Side-chain choices for a minibinder against Alloalcanivorax acyloxyacyl hydrolase

This site on acyloxyacyl hydrolase from Alloalcanivorax posed a mixed chemical problem. Its strands set glycines among aromatic and polar side chains, while its loops carried charges, so one binder had to suit both greasy and polar surfaces. Every structure here was computed rather than measured, and every effect on binding was a model's judgment of the predicted interface.

Target sequence: MGMVIRGWTGRWVLVLCALLWQGQAGAADHDLRLGARVGGGEGLDYYSLFARWPAGWLQRQVVDRWLDGDLIQAYWDASVERWEGTGPDGDDNATEVYIFGPVARVNWPSDRLYLLFGVQPSYMSHAHIDDDDMGGNLQFTSHAGLVFEVTPRLAVGLRGQHTSNSRLYKPNPGMNLGSVTVSFRF

Starting 92-residue helical minibinder: GTLSIFVLFALLADLNLNGPSDRPRDYAERMERTREEIERARRDGEDPSEAEARLRRLKASQRYRIAMSEAFRAVAAAAFGLVGVLVARKLQ

Folding the sequences together gives this model.
Amino acid sequence: MGMVIRGWTGRWVLVLCALLWQGQAGAADHDLRLGARVGGGEGLDYYSLFARWPAGWLQRQVVDRWLDGDLIQAYWDASVERWEGTGPDGDDNATEVYIFGPVARVNWPSDRLYLLFGVQPSYMSHAHIDDDDMGGNLQFTSHAGLVFEVTPRLAVGLRGQHTSNSRLYKPNPGMNLGSVTVSFRF
Amino acid sequence: GTLSIFVLFALLADLNLNGPSDRPRDYAERMERTREEIERARRDGEDPSEAEARLRRLKASQRYRIAMSEAFRAVAAAAFGLVGVLVARKLQ
Repeated sequence: MGMVIRGWTGRWVLVLCALLWQGQAGAADHDLRLGARVGGGEGLDYYSLFARWPAGWLQRQVVDRWLDGDLIQAYWDASVERWEGTGPDGDDNATEVYIFGPVARVNWPSDRLYLLFGVQPSYMSHAHIDDDDMGGNLQFTSHAGLVFEVTPRLAVGLRGQHTSNSRLYKPNPGMNLGSVTVSFRF
Repeated sequence: GTLSIFVLFALLADLNLNGPSDRPRDYAERMERTREEIERARRDGEDPSEAEARLRRLKASQRYRIAMSEAFRAVAAAAFGLVGVLVARKLQ
């Protein structure tokens, strides 16, 4: 019971899932995936909702042409994250992080157990979190993950990520977060 | 073209993961302040337990940061190596 999503209402998660489910019938999307993440690190609690769908142009023009289209699939991935910490005065504080960009799926060791990687521009609603100054609102998030397809539609995973402003601002402390993920493919 | 965009993206990823960070100095400063707090509590006859717990959490966060940073460096190197092999195969 202690891993319930803090700062997020379960109704909004259910509403989002229901709306996306109802819209799927008209989308003709073969690999739309929705999911959630929970985790933490460096003094923060971490929660996230995400959507991932095929990046057809990247697949054809980069992956199939220069890499290996059987091994690697390209996706767009959009997410909203909520980071929760404790401020300098002991009061809780939080920020939202909005992330969008490309992600690579590497089908190794198999199609059922595979790796994910991405580097994505990100936007923090508040550049201060916990006792940290992230320097500015524009950030970049690099991540790596391992995903297991429990069924053809349901997957679980582990993810590590690093969010920093890449020296666009000072200071640039960076934030390392880890999470477990669950997702559903439509 | 598309190879140039890939190279720029790879350089951005490297800068994001391996660029200079203020976190190591920040952890050192926070740990030193907490050690001073513990010492003051002991001198004044106050209970240092909360500050001692905070110091343990700071040390754990520092170890976690180092481990994750090393893991990301290794993963990035493997990913760039794989990309290099795959591109080389396409050029043959």

Each step made one binder mutation in the parent sequence, meaning the best design up to that point.

Step 1. Valine 75 to tryptophan changed a helix 3 residue that rested on target Phe117. The predicted binding outcome, against the parent sequence, was a loss, and valine stayed. Tryptophan kept that contact and added target Ala144, so the contacts alone did not explain the result.

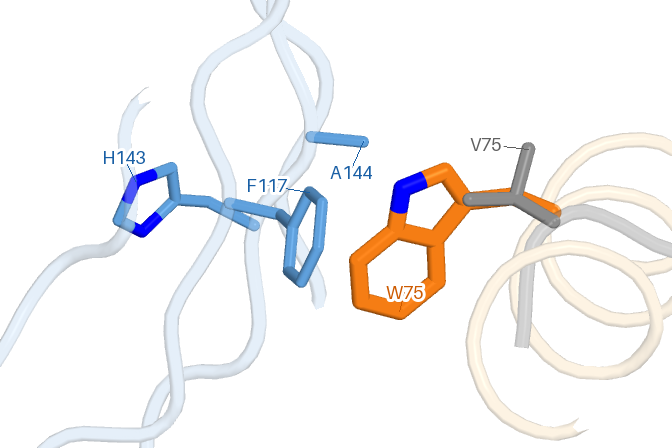
Valine 75 (gray) to tryptophan (orange), with target Phe117, His143 and Ala144 in blue. Only one of the repeated predictions is pictured each time, with dashes for its possible hydrogen bonds; a bond that most other predictions lack is treated as absent in the text.

Step 2. Alanine 79 to phenylalanine enlarged a helix 3 residue with no consistent target contact. The model said this strengthened the interface, and the mutation was carried forward. The ring lay against target Ala104, Val106 and Phe117, probably covering a hydrophobic patch beyond alanine's reach.

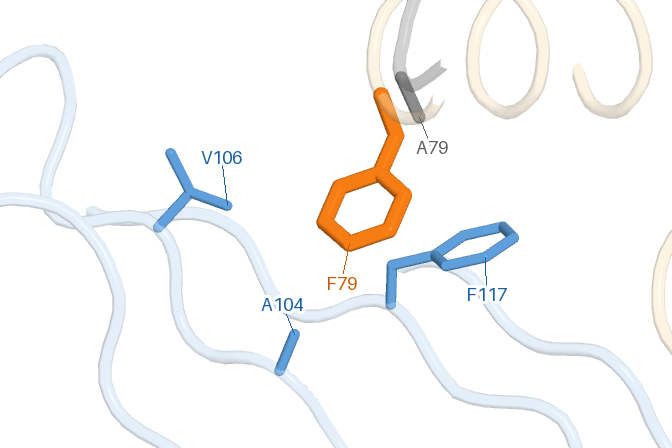
Alanine 79 to phenylalanine, with target Ala104, Val106 and Phe117.

Step 3. Asparagine 16 to histidine altered a helix 1 residue hydrogen-bonded to target Phe140, Ser142, His162, Ser164 and Ser166. Compared with the parent sequence, this binder showed a predicted loss of affinity and was dropped. Histidine kept many of those bonds but lost the ones to the Ser142 backbone and His162, suggesting that the compact amide fitted this polar cluster better.

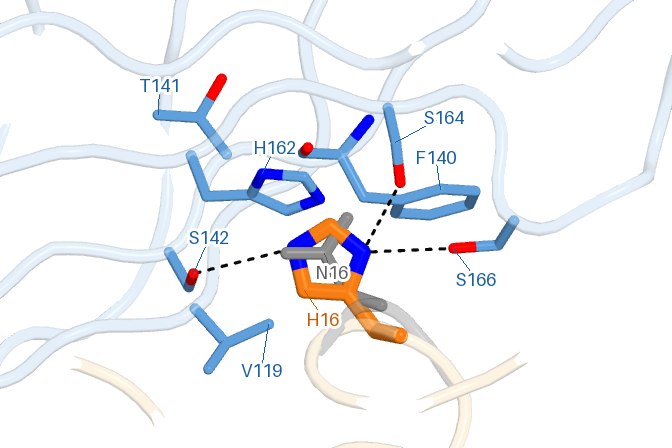
Asparagine 16 to histidine, with target Phe140, Ser142, His162, Ser164 and Ser166.

Step 4. Next came aspartate 22 to histidine in helix 2, where aspartate touched target Pro171 and Asn172 and hydrogen-bonded to the latter's backbone. The predicted call was sharply reduced binding, so aspartate remained. Histidine made no lasting target contact, perhaps because its ring was too bulky to settle against this loop.

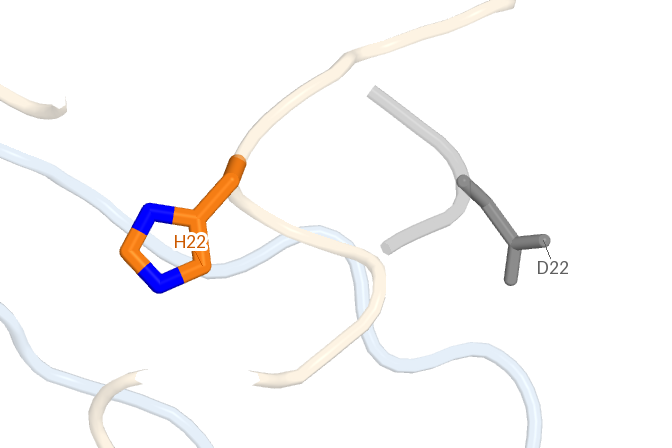
Aspartate 22 to histidine, with the old binder laid onto the new pose.

Step 5. Tyrosine 64 to phenylalanine removed a hydroxyl in helix 3. Tyrosine had touched target Gly41, Glu42 and Asn176 and hydrogen-bonded to the target backbone at Gly40, Asn176 and Gly178. In this variant, modelled binding was stronger, and it became the parent sequence. Phenylalanine gave up the hydrogen bonds, kept the packing and added target Leu177. Those bonds may not have repaid the cost of taking the hydroxyl out of water.

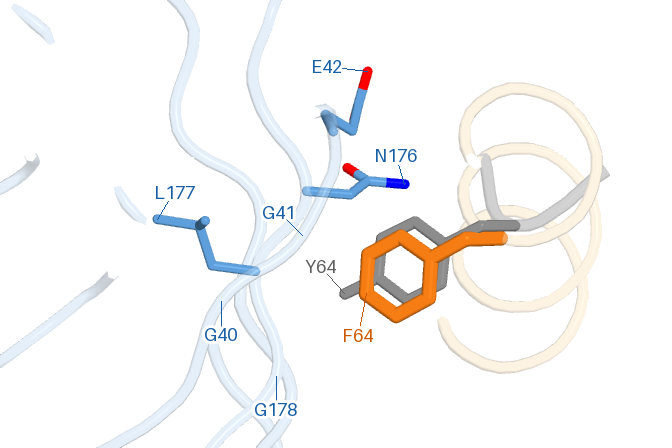
Tyrosine 64 to phenylalanine, with target Gly40 through Glu42 and Asn176 through Gly178.

Step 6. Phenylalanine 79 to valine shrank the side chain covering target Ala104, Val106 and Phe117. My read of the prediction was a loss in affinity, and phenylalanine was retained. Valine reached only Phe117, so it was apparently too short to span the patch, despite being hydrophobic.

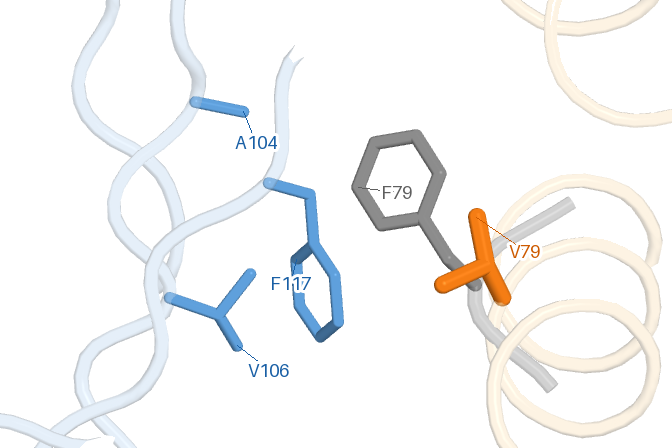
Phenylalanine 79 to valine, with target Ala104, Val106 and Phe117.

Step 7. Lysine 90 to tryptophan, near the end of helix 3, replaced a residue lying against target Arg65 and Trp66. The computed binding outcome relative to the parent sequence was a large loss, and lysine stayed. Tryptophan touched only Trp66, from which binder Leu3 and Phe6 came away. The rigid indole may have disturbed packing that flexible lysine allowed.

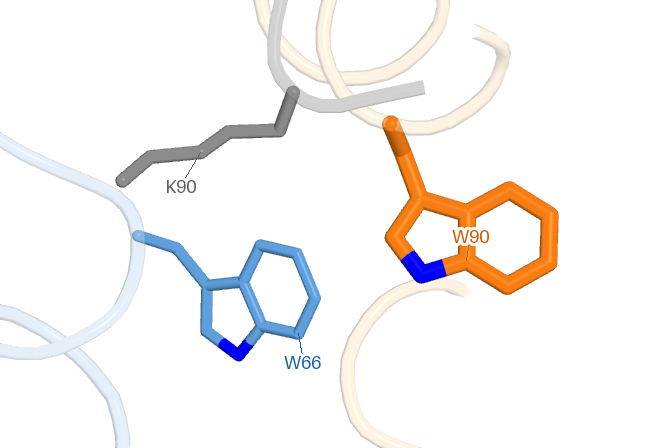
Lysine 90 to tryptophan beside target Trp66, with the old binder laid onto the new pose.

Step 8. Phenylalanine 79 to tyrosine added a hydroxyl to the ring contacting target Ala104, Val106 and Phe117. The model said this weakened the interface, so it was set aside. Only the Phe117 contact survived, probably because a polar tip sat poorly against the nonpolar alanine and valine.

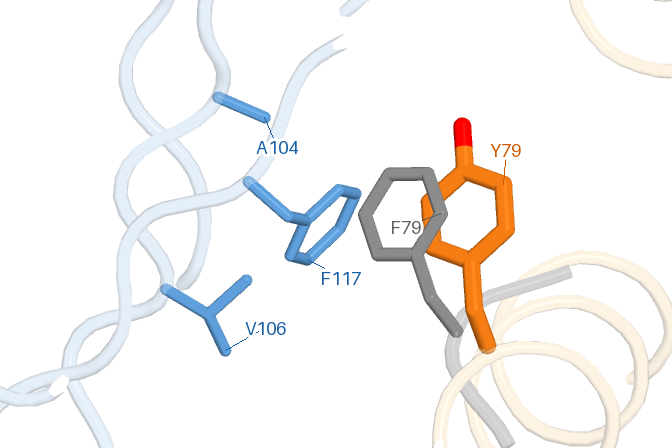
Phenylalanine 79 to tyrosine, with target Ala104, Val106 and Phe117.

Step 9. Phenylalanine 64 to proline replaced the ring resting on target Gly41, Glu42, Asn176 and Leu177. Compared with the parent sequence, this binder showed a large predicted loss of affinity and was discarded. The model could not place it reliably, leaving no contacts to interpret. Proline lacks a backbone amide hydrogen and may have distorted helix 3, besides removing the ring's packing.

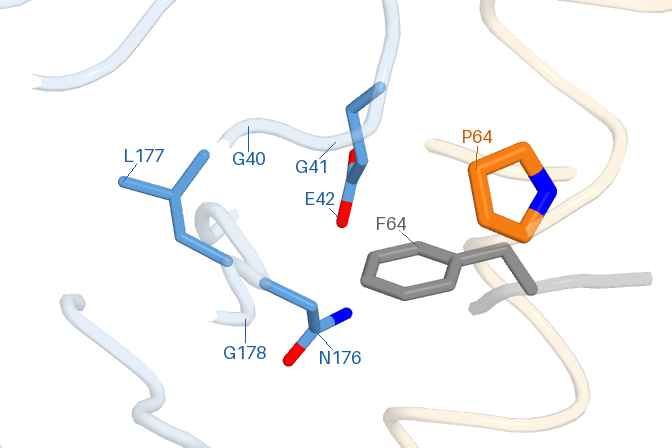
Phenylalanine 64 to proline, with target Gly41, Glu42, Asn176 and Leu177.

Step 10. Leucine 17 to histidine changed a helix 1 residue nestled against target Ser142 and His162. The predicted call was greatly reduced binding, and leucine was kept. Histidine only grazed His162, suggesting that a flat, polar ring could not reproduce leucine's fit, even though its neighbours on the target were polar.

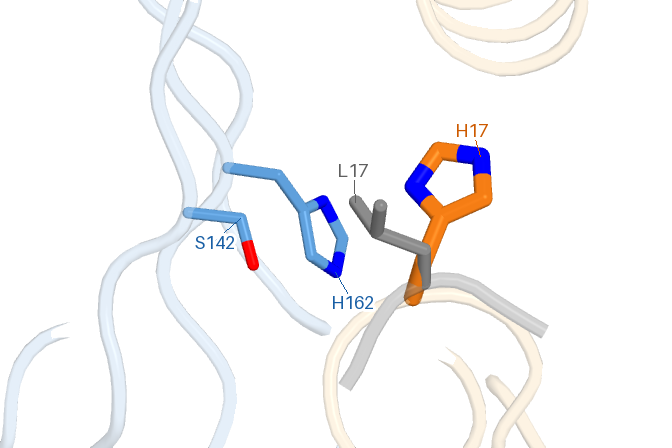
Leucine 17 to histidine, with target Ser142 and His162.

Step 11. Aspartate 22 to alanine trimmed the residue that met target Pro171 and Asn172. In this variant, predicted binding was about as strong as in the parent sequence, which stayed unchanged. Alanine merely brushed target Asn172 and Pro173. Aspartate's contacts therefore looked dispensable, and histidine's penalty more likely came from what it introduced.

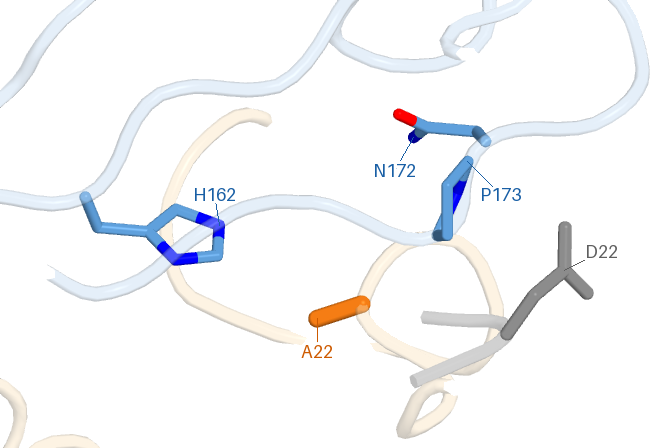
Aspartate 22 to alanine near target His162, Asn172 and Pro173, with the old binder laid onto the new pose.

Step 12. Aspartate 26 to glutamate lengthened a helix 2 acid close to target Asp132. My read of the model was probably no real difference in affinity, and aspartate remained. Glutamate left the same negative charge near Asp132, so any repulsion presumably persisted.

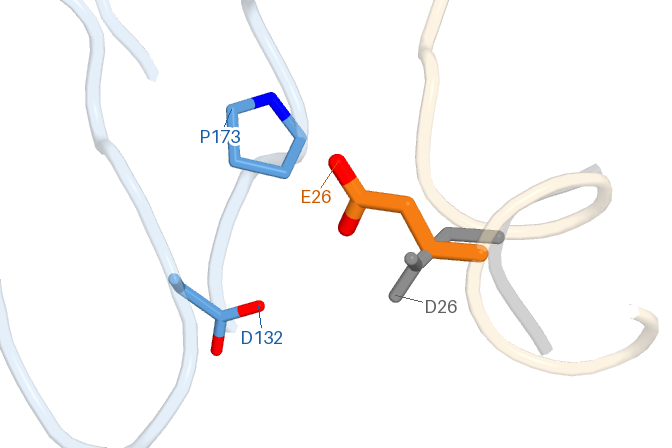
Aspartate 26 to glutamate, with target Asp132 and Pro173.

Step 13. Phenylalanine 72 to serine changed a helix 3 residue lying across target Ser142 through Ala144 and Gly160 through His162. Against the parent sequence, the predicted binding outcome was a large loss, and serine was rejected. It held no steady contact, probably being too small and polar to cover these strands.

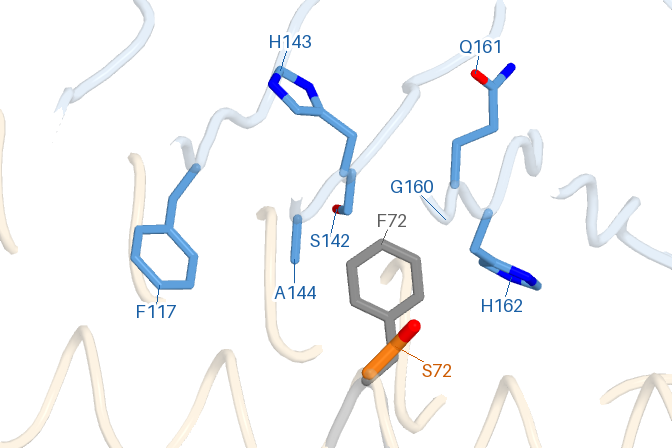
Phenylalanine 72 to serine, with target Ser142 through Ala144 and Gly160 through His162.

Step 14. Phenylalanine 72 to leucine put an aliphatic side chain in place of the ring on those same target strands. The model said this strengthened the interface, and leucine joined the parent sequence. It kept all the ring's contacts except target Ser142, while binder Val75 gained target Ala144. Leucine may have supplied enough hydrophobic bulk while letting the helix seat more comfortably.

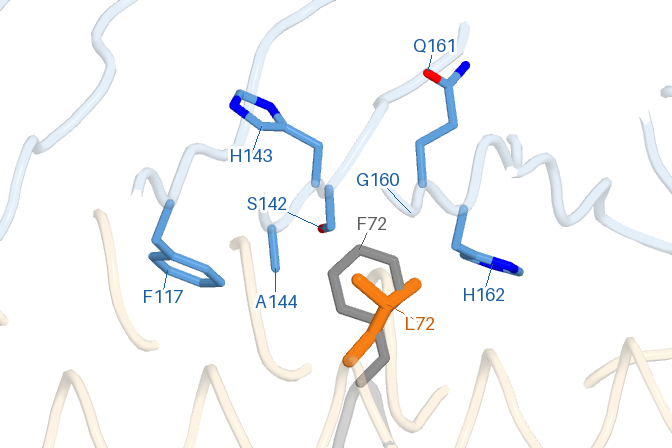
Phenylalanine 72 to leucine, with target Ser142 through Ala144 and Gly160 through His162.

Step 15. Phenylalanine 9 to tryptophan enlarged a helix 1 ring touching target Phe117, Gly118 and Val119. Compared with the parent sequence, this binder showed essentially no change in predicted affinity, so phenylalanine stayed. Tryptophan kept those contacts, added target Pro102, Val103 and Ala104, and hydrogen-bonded to the Val119 backbone. Binder Asn16 lost its bond to the target Ser142 backbone, which may have helped offset the additions.

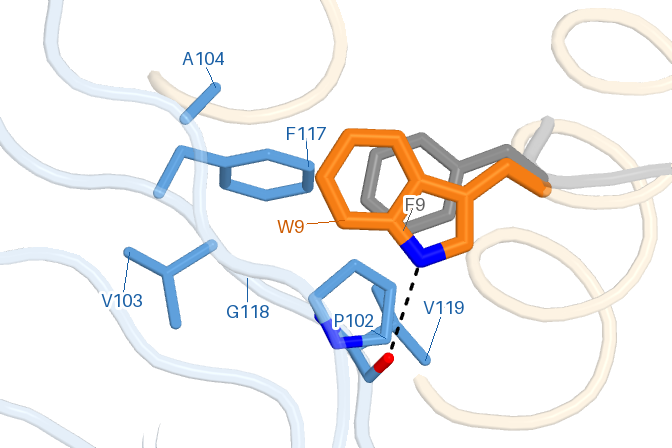
Phenylalanine 9 to tryptophan, with target Pro102 through Ala104 and Phe117 through Val119.

The best design was the one from step 14, combining alanine 79 to phenylalanine, tyrosine 64 to phenylalanine and phenylalanine 72 to leucine. Its predicted binding ranked far above that of the start, and its interface was modelled with confidence.

Final sequence: GTLSIFVLFALLADLNLNGPSDRPRDYAERMERTREEIERARRDGEDPSEAEARLRRLKASQRFRIAMSEALRAVAAAFFGLVGVLVARKLQ

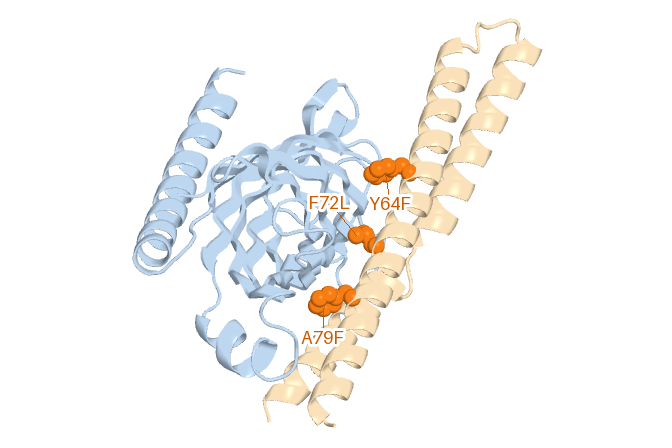
The final complex, with the target pale blue, the binder pale orange and side chains that differ from the start as orange spheres.

Overall, the predictions favored nonpolar side chains of well-matched size along binder helix 3. Position 79 did best with phenylalanine spanning target Ala104, Val106 and Phe117, position 64 with a ring lacking a hydroxyl, and position 72 with leucine across the strands. On helix 1, they favored Asn16 in the target's serine cluster and Leu17 beside it. Binder Arg23, Arg30 and Arg65 formed modelled salt bridges with target Glu42 or Asp132, although no step tested them.

The predictions tolerated alanine at binder position 22, glutamate at 26 and tryptophan at 9, without benefit. They argued against tryptophan at 75 or 90, histidine at 16, 17 or 22, proline at 64, serine at 72, and a shorter or hydroxyl-tipped side chain at 79.